The binder covers a tyrosine-rich patch of strands and loops on a YdhG-like domain-containing protein from Flavobacteriales, and extends toward that target's N-terminus. It is a 63-residue minibinder that meets this surface with its second and third helices.

Target sequence: MKNTFKNSNEYILLFPEEVQQKLIELREIIHAEVPDLEEYIGYQMPAFRYKGKPLVYFAGYKKHIGFYPGAEGIRVFEEDFKQKGYKFSKGAVQFPIDQNIPAELVKKIVQFRAGEIDQKKS

Starting binder sequence: SPGLTEEDKEKLRAVVRAAGDESPIALKTIRSMIKSGKPPWDFARSVARNYFPDNKKVLAALN

Structure prediction before any mutation:
């Protein structure tokens, strides 16, 4: 199925400004944390690839950002999500628009995912 | 799509019927996941919960 969006910028521009700002913040945190990421659209949402493998997906919604680092990326950090009061499910966590993006937690999750990919490339 | 089972096709049809016109982009997302050859069902369910939080028929169709 052909992507509706050419890139993450086109995707982001469709949202209200407060959601756009949070999407941009999240994208910048992820991009800065791991070198040589490829940004793309996967399943009609912004995503990053690391060494040719999907790293994370993220998306905007009415009152939150959806962050999709995979099942293990959620399970390992469950206690951090509970402490912050985030809603989460297998493979997904929600970051409310009316709160700051948890930059240090996102960095840890992204580093964990990159490590998973590095371990599977051998 | 190679590897798409009859059960997967039925789930997709059920999702489309249940969603109606509610969120066309959500349907495109879920279709691309289901048609991927080895559908990431947990991921698809999580995306559906975000797009269709109040549509229990959509969520049930993905179970």
């Amino acid at each position: 199925m052909k992507n509706t969006f050419k890139n993450s910028n086109e995707y982001i521009l469709l949202f209200p400004e407060e959601v756009q700002q949070k999407l941009i913040e999240l994208r910048e945190i992820i991009h800065a944390e791991v070198p040589d990421l490829e940004e793309y659209i996967g399943y009609q949402m912004p995503a990053f690839r690391y060494k040719g493998k999907p790293l994370v997906y993220f998306a905007g919604y009415k009152k939150h950002i959806g962050f999709y680092p995979g099942a293990e990326g959620i399970r390992v950090f469950e206690e951090d999500f509970k402490q912050k009061g985030y809603k989460f499910s297998k493979g997904a966590v929600q970051f409310p628009i009316d709160q700051n993006i948890p930059a240090e937690l996102v960095k840890k999750i992204v580093q964990f995912r990159a490590g998973e990919i590095d371990q599977k490339k051998s | 799509s190679p590897g798409l089972t009859e059960e997967d096709k039925e789930k997709l049809r059920a999702v489309v019927r249940a969603a109606g016109d509610e969120s066309p982009i959500a349907l495109k997302t879920i279709r691309s996941m289901i048609k991927s050859g080895k559908p990431p069902w947990d991921f698809a369910r999580s995306v559906a919960r975000n797009y269709f939080p109040d549509n229990k028929k959509v969520l049930a169709a993905l179970n």

All structures and binding effects described here come from computation, and none has been measured.

## Step 1: Two serines in helix 2

Problem: Binder S32 and S36 only graze target Y43. What does S32->N/S36->Y do?

Solution: The variant ranks far worse than the start, with no reliable bound arrangement. The larger side chains may crowd the target loop.

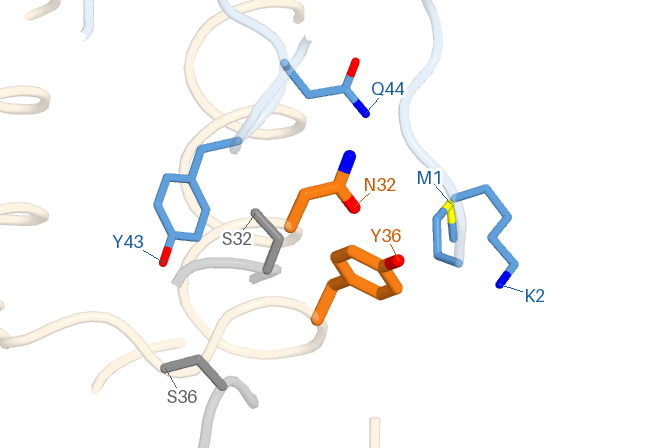
S32->N/S36->Y near target Y43 and Q44, with old side chains gray, new ones orange and target residues blue. In every panel, a dashed line is a polar contact in that particular model; the text counts only contacts that most of the models share.

## Step 2: Hydrophobic groups on helix 3

Problem: How does D42->W/N50->I fare, given that D42 forms a salt bridge with target K90, while N50 rests on target Y61 and hydrogen-bonds to H64, Y68 and Q94?

Solution: Predicted binding is weaker. W42 lies against target G70, A71, K90 and G91, and I50 keeps asparagine's neighbors. The added packing probably fails to repay the lost polar bonds.

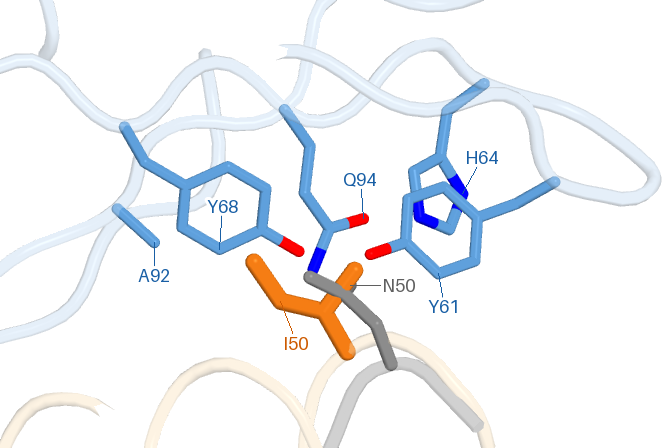
N50->I among target Y61, H64, Y68, A92 and Q94.

## Step 3: Positions 42 and 46

Problem: Near the D42 salt bridge, binder S46 hydrogen-bonds to target S89 and the K90 backbone. What follows from D42->T/S46->Q?

Solution: It scores far below the start and has no convincing placement. Threonine removes the charge, and glutamine may be too long for serine's niche.

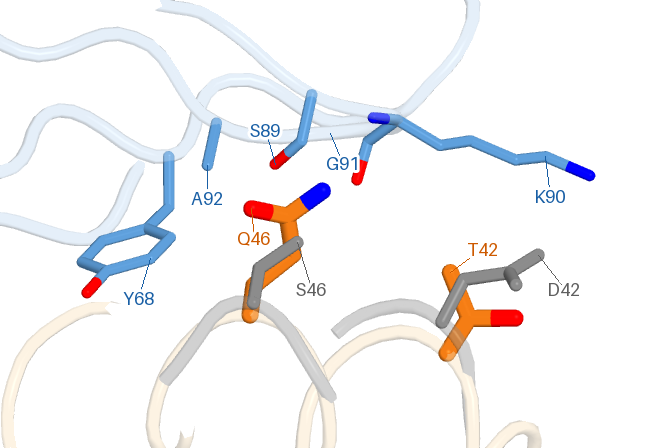
D42->T/S46->Q overlaid on the earlier pose, beside target S89 and K90.

## Step 4: Moving a positive charge

Problem: Binder I25 in helix 2 contacts target F5, and R49 in helix 3 brushes target S89. How does I25->K/R49->A compare?

Solution: Predicted affinity falls sharply, and the binding mode is uncertain. A charge beside an aromatic, hydrophobic surface is a plausible cause, though neither substitution is tested alone.

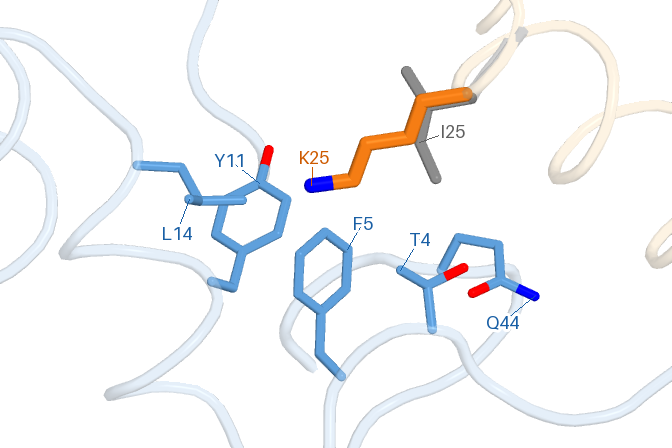
I25->K overlaid on the earlier pose, near target F5, Y11 and L14.

## Step 5: An amide and a hydroxyl

Problem: Binder F43 in helix 3 nestles among target Y43, M45, Y57 and Y68, while binder D42 pairs with target K90. What about D42->N/F43->Y?

Solution: The design ranks far worse and yields no dependable complex. Burying a new hydroxyl may be costly, as may losing the salt bridge.

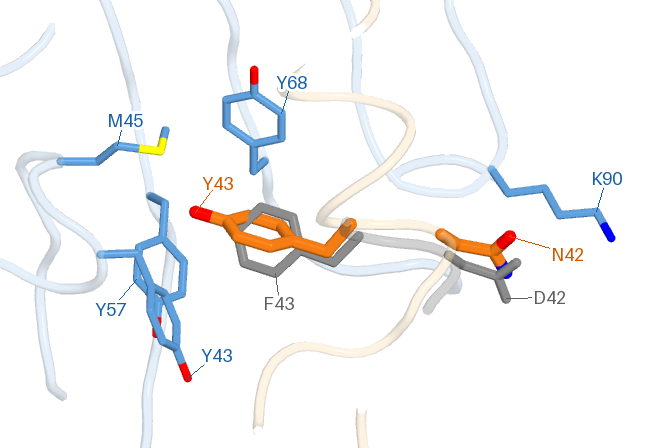
D42->N/F43->Y with target Y43, M45, Y57, Y68 and K90.

## Step 6: Rings for serines

Problem: What happens with S36->F/S46->Y, which replaces one serine skimming target Y43 and another bonded to target S89 and K90?

Solution: Predicted binding is much weaker, without a trustworthy pose. A ring at 46 may hold helix 3 away from the target loop.

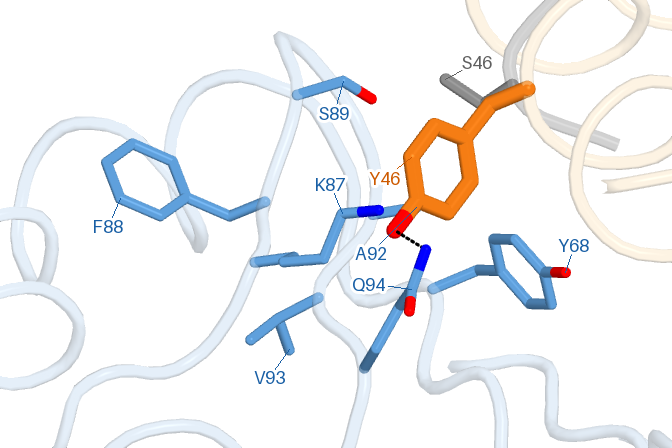
S46->Y near target Y68, S89, A92 and Q94.

## Step 7: Similar shapes, different chemistry

Problem: Binder T29 in helix 2 touches target Y43 and hydrogen-bonds to its backbone, and N50 bonds to target H64, Y68 and Q94. Where does T29->V/N50->D rank?

Solution: It ranks far worse than the start, with its placement unresolved. Both side chains keep their shape but can no longer donate hydrogen bonds, which may explain this, along with aspartate's charge.

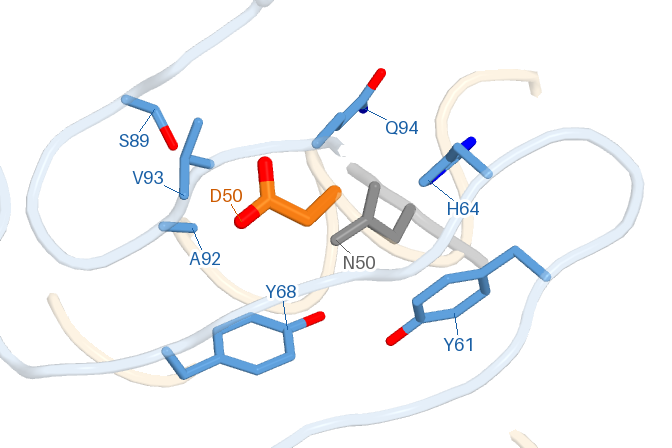
N50->D overlaid on the earlier pose, among target H64, Y68 and Q94.

## Step 8: A loop proline and serine 46

Problem: Binder P40 lightly meets target Y43, and S46 bonds to target S89 and K90. What is the effect of P40->F/S46->E?

Solution: The pair is expected to reduce affinity greatly, and no clear pose emerges. Glutamate may not fit, and losing proline may loosen the turn into helix 3.

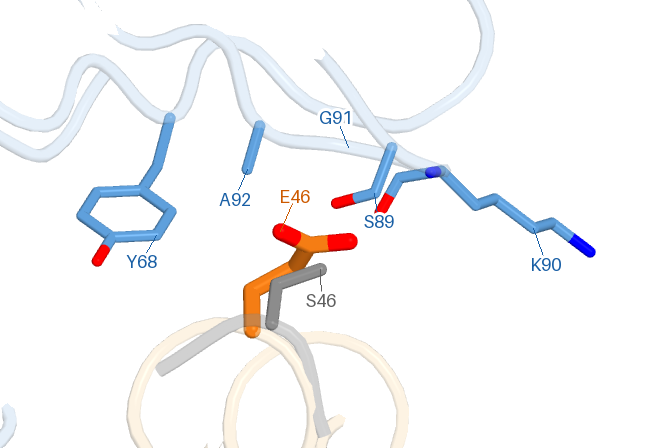
S46->E overlaid on the earlier pose, beside target S89, K90 and G91.

## Step 9: The beginning of helix 2

Problem: Binder loop residue S23 has no lasting target contact, while I25 leans on target F5. How does S23->N/I25->Y fare?

Solution: It ranks far better and becomes the running best. N23 makes no steady contact and Y25 merely grazes target T4, so their own contacts do not explain the gain. Elsewhere, binder S36 and P39 engage target Y43, S46 switches its backbone partner from target K90 to G91, and D42 loses its salt bridge. The binder may be seated differently.

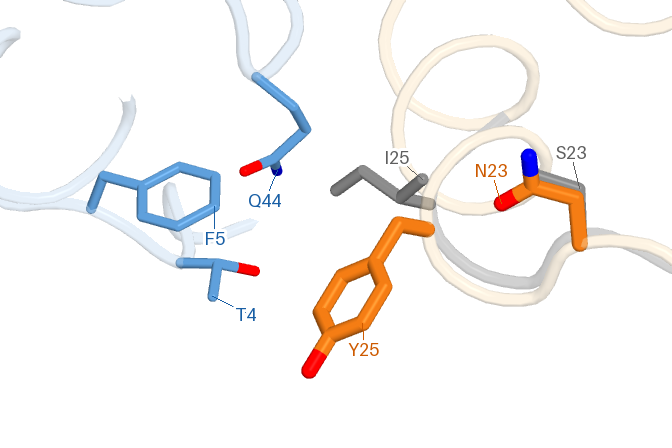
S23->N/I25->Y with target T4, F5 and Q44.

## Step 10: Two charged residues

Problem: Binder loop residue K38 skims target Y43, and D42 still rests against target K90. What does K38->H/D42->M do?

Solution: Predicted affinity falls steeply, leaving no credible docking. Aspartate may suit the neighboring lysine even without a direct salt bridge.

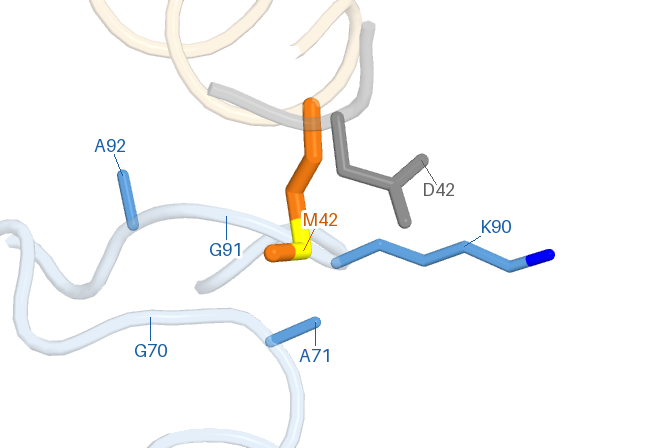
D42->M overlaid on the earlier pose, near target A71 and K90.

## Step 11: Positions 38 and 50

Problem: With K38 grazing target Y43 and N50 bonded to target H64, Y68 and Q94, how does K38->H/N50->S compare?

Solution: It ranks about the same and is not kept. H38 stays marginal, while S50 still touches target Y61 and bonds to H64, so a small polar residue seems sufficient. Histidine's apparent harmlessness also points to D42->M as the trouble in step 10.

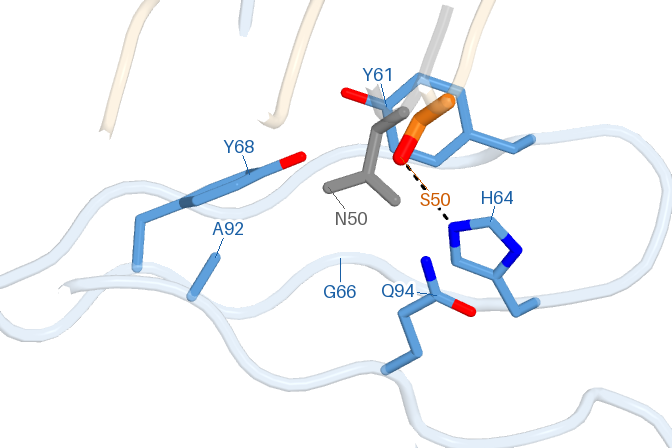
N50->S with target Y61, H64, Y68 and Q94.

## Step 12: Two tyrosines

Problem: Binder Y25 scarcely reaches target T4, and Y51 in helix 3 lies against target Y61. What comes of Y25->I/Y51->A?

Solution: Predicted binding is stronger, making this the running best. I25 settles among target M1, F5, Y11, L14 and F15, and A51 still touches target Y61. Better hydrophobic burial probably helps, but the credit cannot be divided. The start also has I25, so the net gain over it rests on N23, A51 or both.

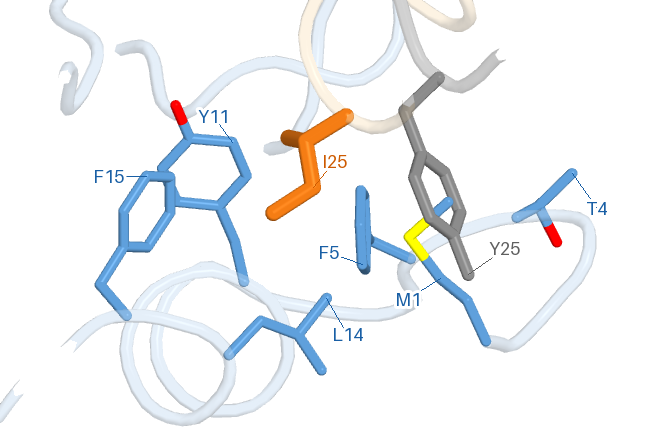
Y25->I with target F5, Y11, L14 and F15.

## Step 13: Smaller side chains

Problem: Binder K28 in helix 2 contacts target M1 and Q44 and bonds to the K2 and N3 backbone. Binder F43 sits among target Y43, M45, Y57 and Y68. What about K28->G/F43->I?

Solution: It scores far below the running best, with no reliable pose. Glycine may destabilize the helix, and isoleucine probably cannot reproduce a flat ring's packing.

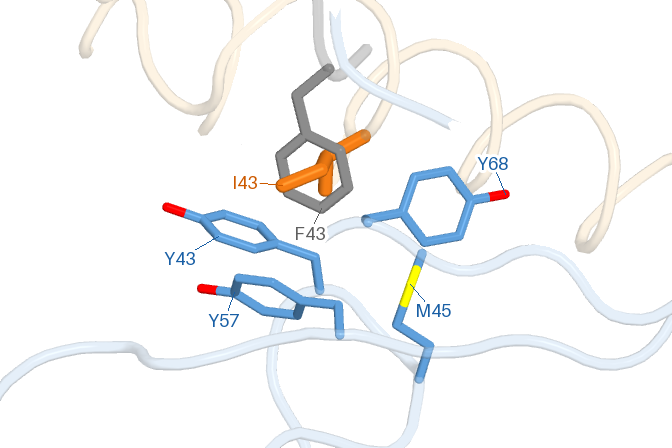
F43->I amid target Y43, M45, Y57 and Y68.

## Step 14: Positions 28 and 46

Problem: K28 bonds to the target's N-terminal backbone, and S46 to target S89 and G91. How does K28->L/S46->Y fare?

Solution: Predicted binding is far weaker. L28 touches target N3 and F5, and Y46 meets target K90 and G91, but both positions lose their hydrogen bonds. Binder D42 also leaves target K90, suggesting that the ring displaces helix 3.

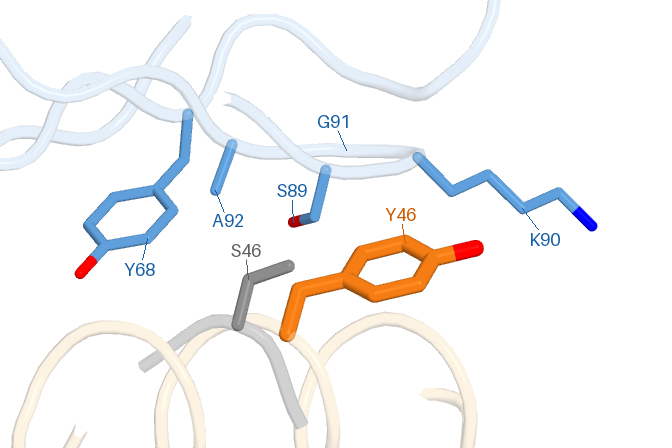
S46->Y beside target S89, K90, G91 and A92.

## Step 15: More bulk on helix 2

Problem: Binder P24 brushes target M1, and S32 now rests on target Y43. What does P24->W/S32->M bring?

Solution: The variant ranks worse. W24 reaches target L14 and M32 stays on target Y43, so the contacts offer no clear explanation. Proline may be useful for starting the helix.

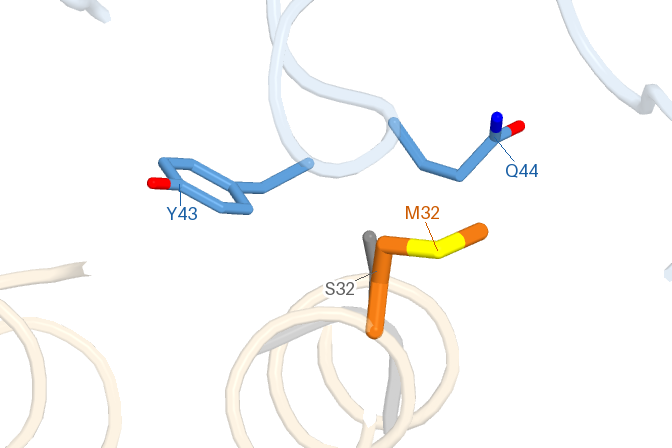
S32->M next to target Y43 and Q44.

## Step 16: Positions 29 and 33

Problem: Binder T29 and M33 both press against target Y43, with T29 also bonding to its backbone. Where does T29->M/M33->V land?

Solution: It scores far below the running best. V33 retains the contact, but M29 instead touches target Q44, M45, A59 and Y61. Losing the backbone hydrogen bond probably outweighs this wider packing.

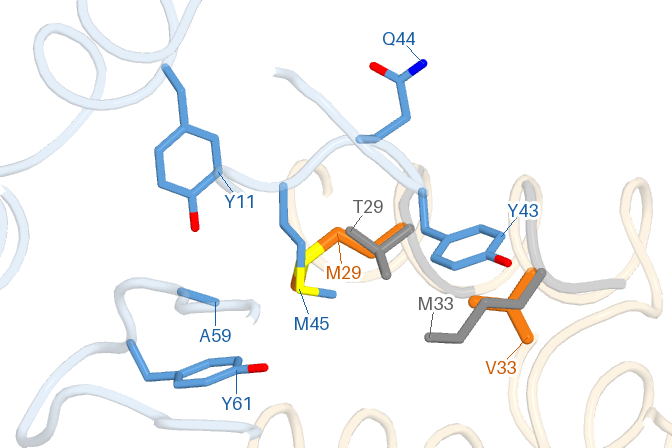
T29->M/M33->V with target Y43, Q44, M45, A59 and Y61.

## Step 17: Exchanging polarity

Problem: I25 occupies the hydrophobic patch around target L14, and T29 bonds to the target Y43 backbone. What follows from I25->Q/T29->V?

Solution: Predicted affinity falls a long way. Q25 touches target F5 and bonds to the Q44 backbone but leaves Y11, L14 and F15. V29 meets target Q44 and M45 without a hydrogen bond. Each position seems to lose the chemistry its surroundings favor.

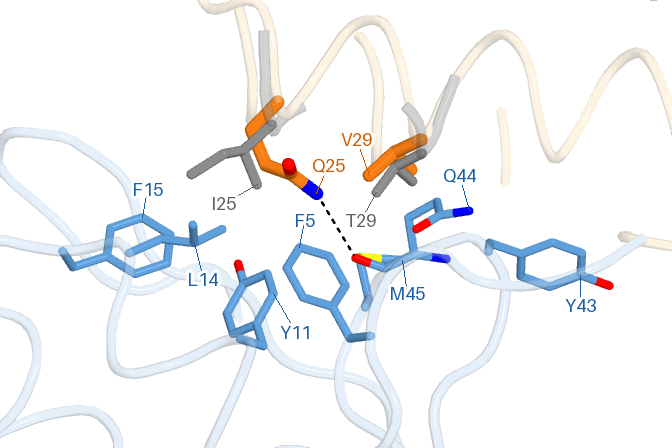
I25->Q/T29->V with target F5, L14, Y43, Q44 and M45.

## Step 18: Positions 25 and 28

Problem: What does I25->V/K28->M do, with I25 in the target's hydrophobic patch and K28 bonded to the backbone of target K2 and N3?

Solution: It is expected to reduce affinity. V25 keeps most of the patch but loses target M1, while M28 lies on target T4 and F5 without lysine's hydrogen bonds. Either loss could be responsible.

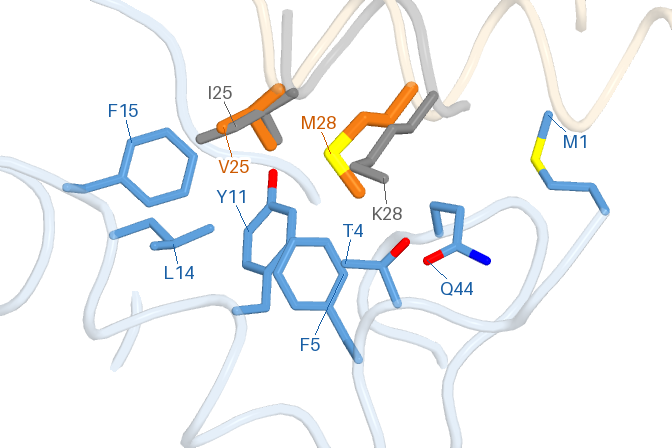
I25->V/K28->M with target M1, T4, F5, Y11, L14 and F15.

## Step 19: Helices 3 and 4

Problem: Neither binder R49 in helix 3 nor V58 in helix 4 contacts the target consistently. How does R49->Q/V58->A compare?

Solution: It scores above the running best and replaces it. Q49 just reaches target S89, and A58 has no steady contact. Binder N50 gains a hydrogen bond to target H64 and loses those to Y68 and Q94. These contacts do not explain the gain, which may reflect altered helix packing.

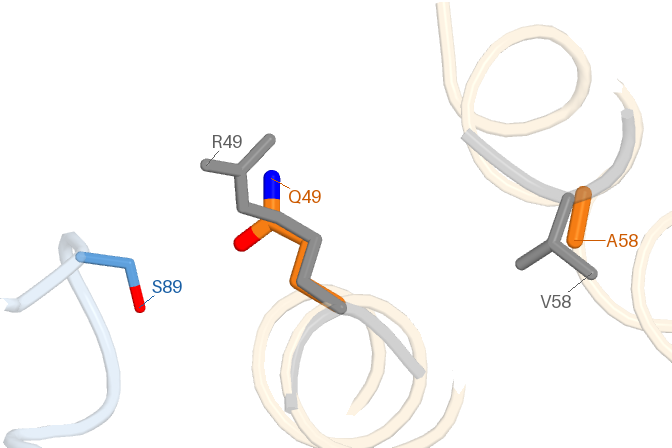
R49->Q/V58->A with target S89.

## The overall best

The design from step 19 ranks far better than the start, and its interface is predicted with confidence. Its net substitutions are S23->N/R49->Q/Y51->A/V58->A.

Final binder sequence: SPGLTEEDKEKLRAVVRAAGDENPIALKTIRSMIKSGKPPWDFARSVAQNAFPDNKKALAALN

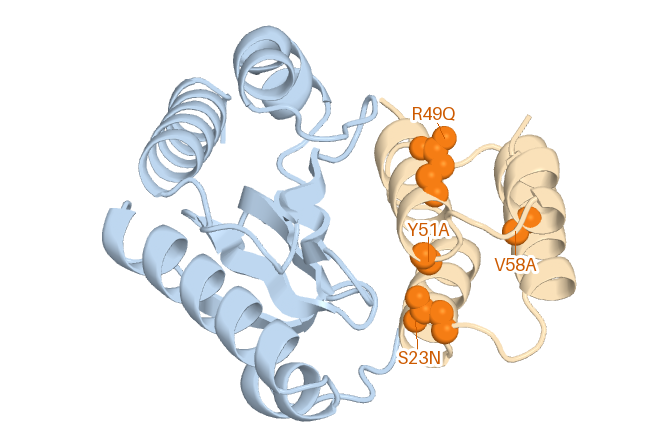
The final complex, with the target pale blue, the binder pale orange and side chains that differ from the start as orange spheres.

## What this target wants

On helix 3, the predictions favor phenylalanine at 43 among the target's tyrosines, a compact serine at 46 against the target's S89 to A92 loop, and aspartate at 42 beside target K90. Position 50 suits a small, neutral hydrogen-bonding residue, asparagine or serine.

On helix 2, they favor isoleucine at 25 against target Y11, L14 and F15, lysine at 28 beside target Q44, and threonine at 29 bonded to the backbone of target Y43. Binder S32, M33 and P39 surround that same tyrosine. At the margins, they favor the combination of N23, Q49, A51 and A58.

Because the substitutions come in pairs, each preference is an inference. Overall, the predictions favor avoiding bulk at binder positions 32, 36 and 46, lysine or glutamine at 25, and any trade of the polar groups at 28, 29, 42 and 50 for extra hydrophobic contact.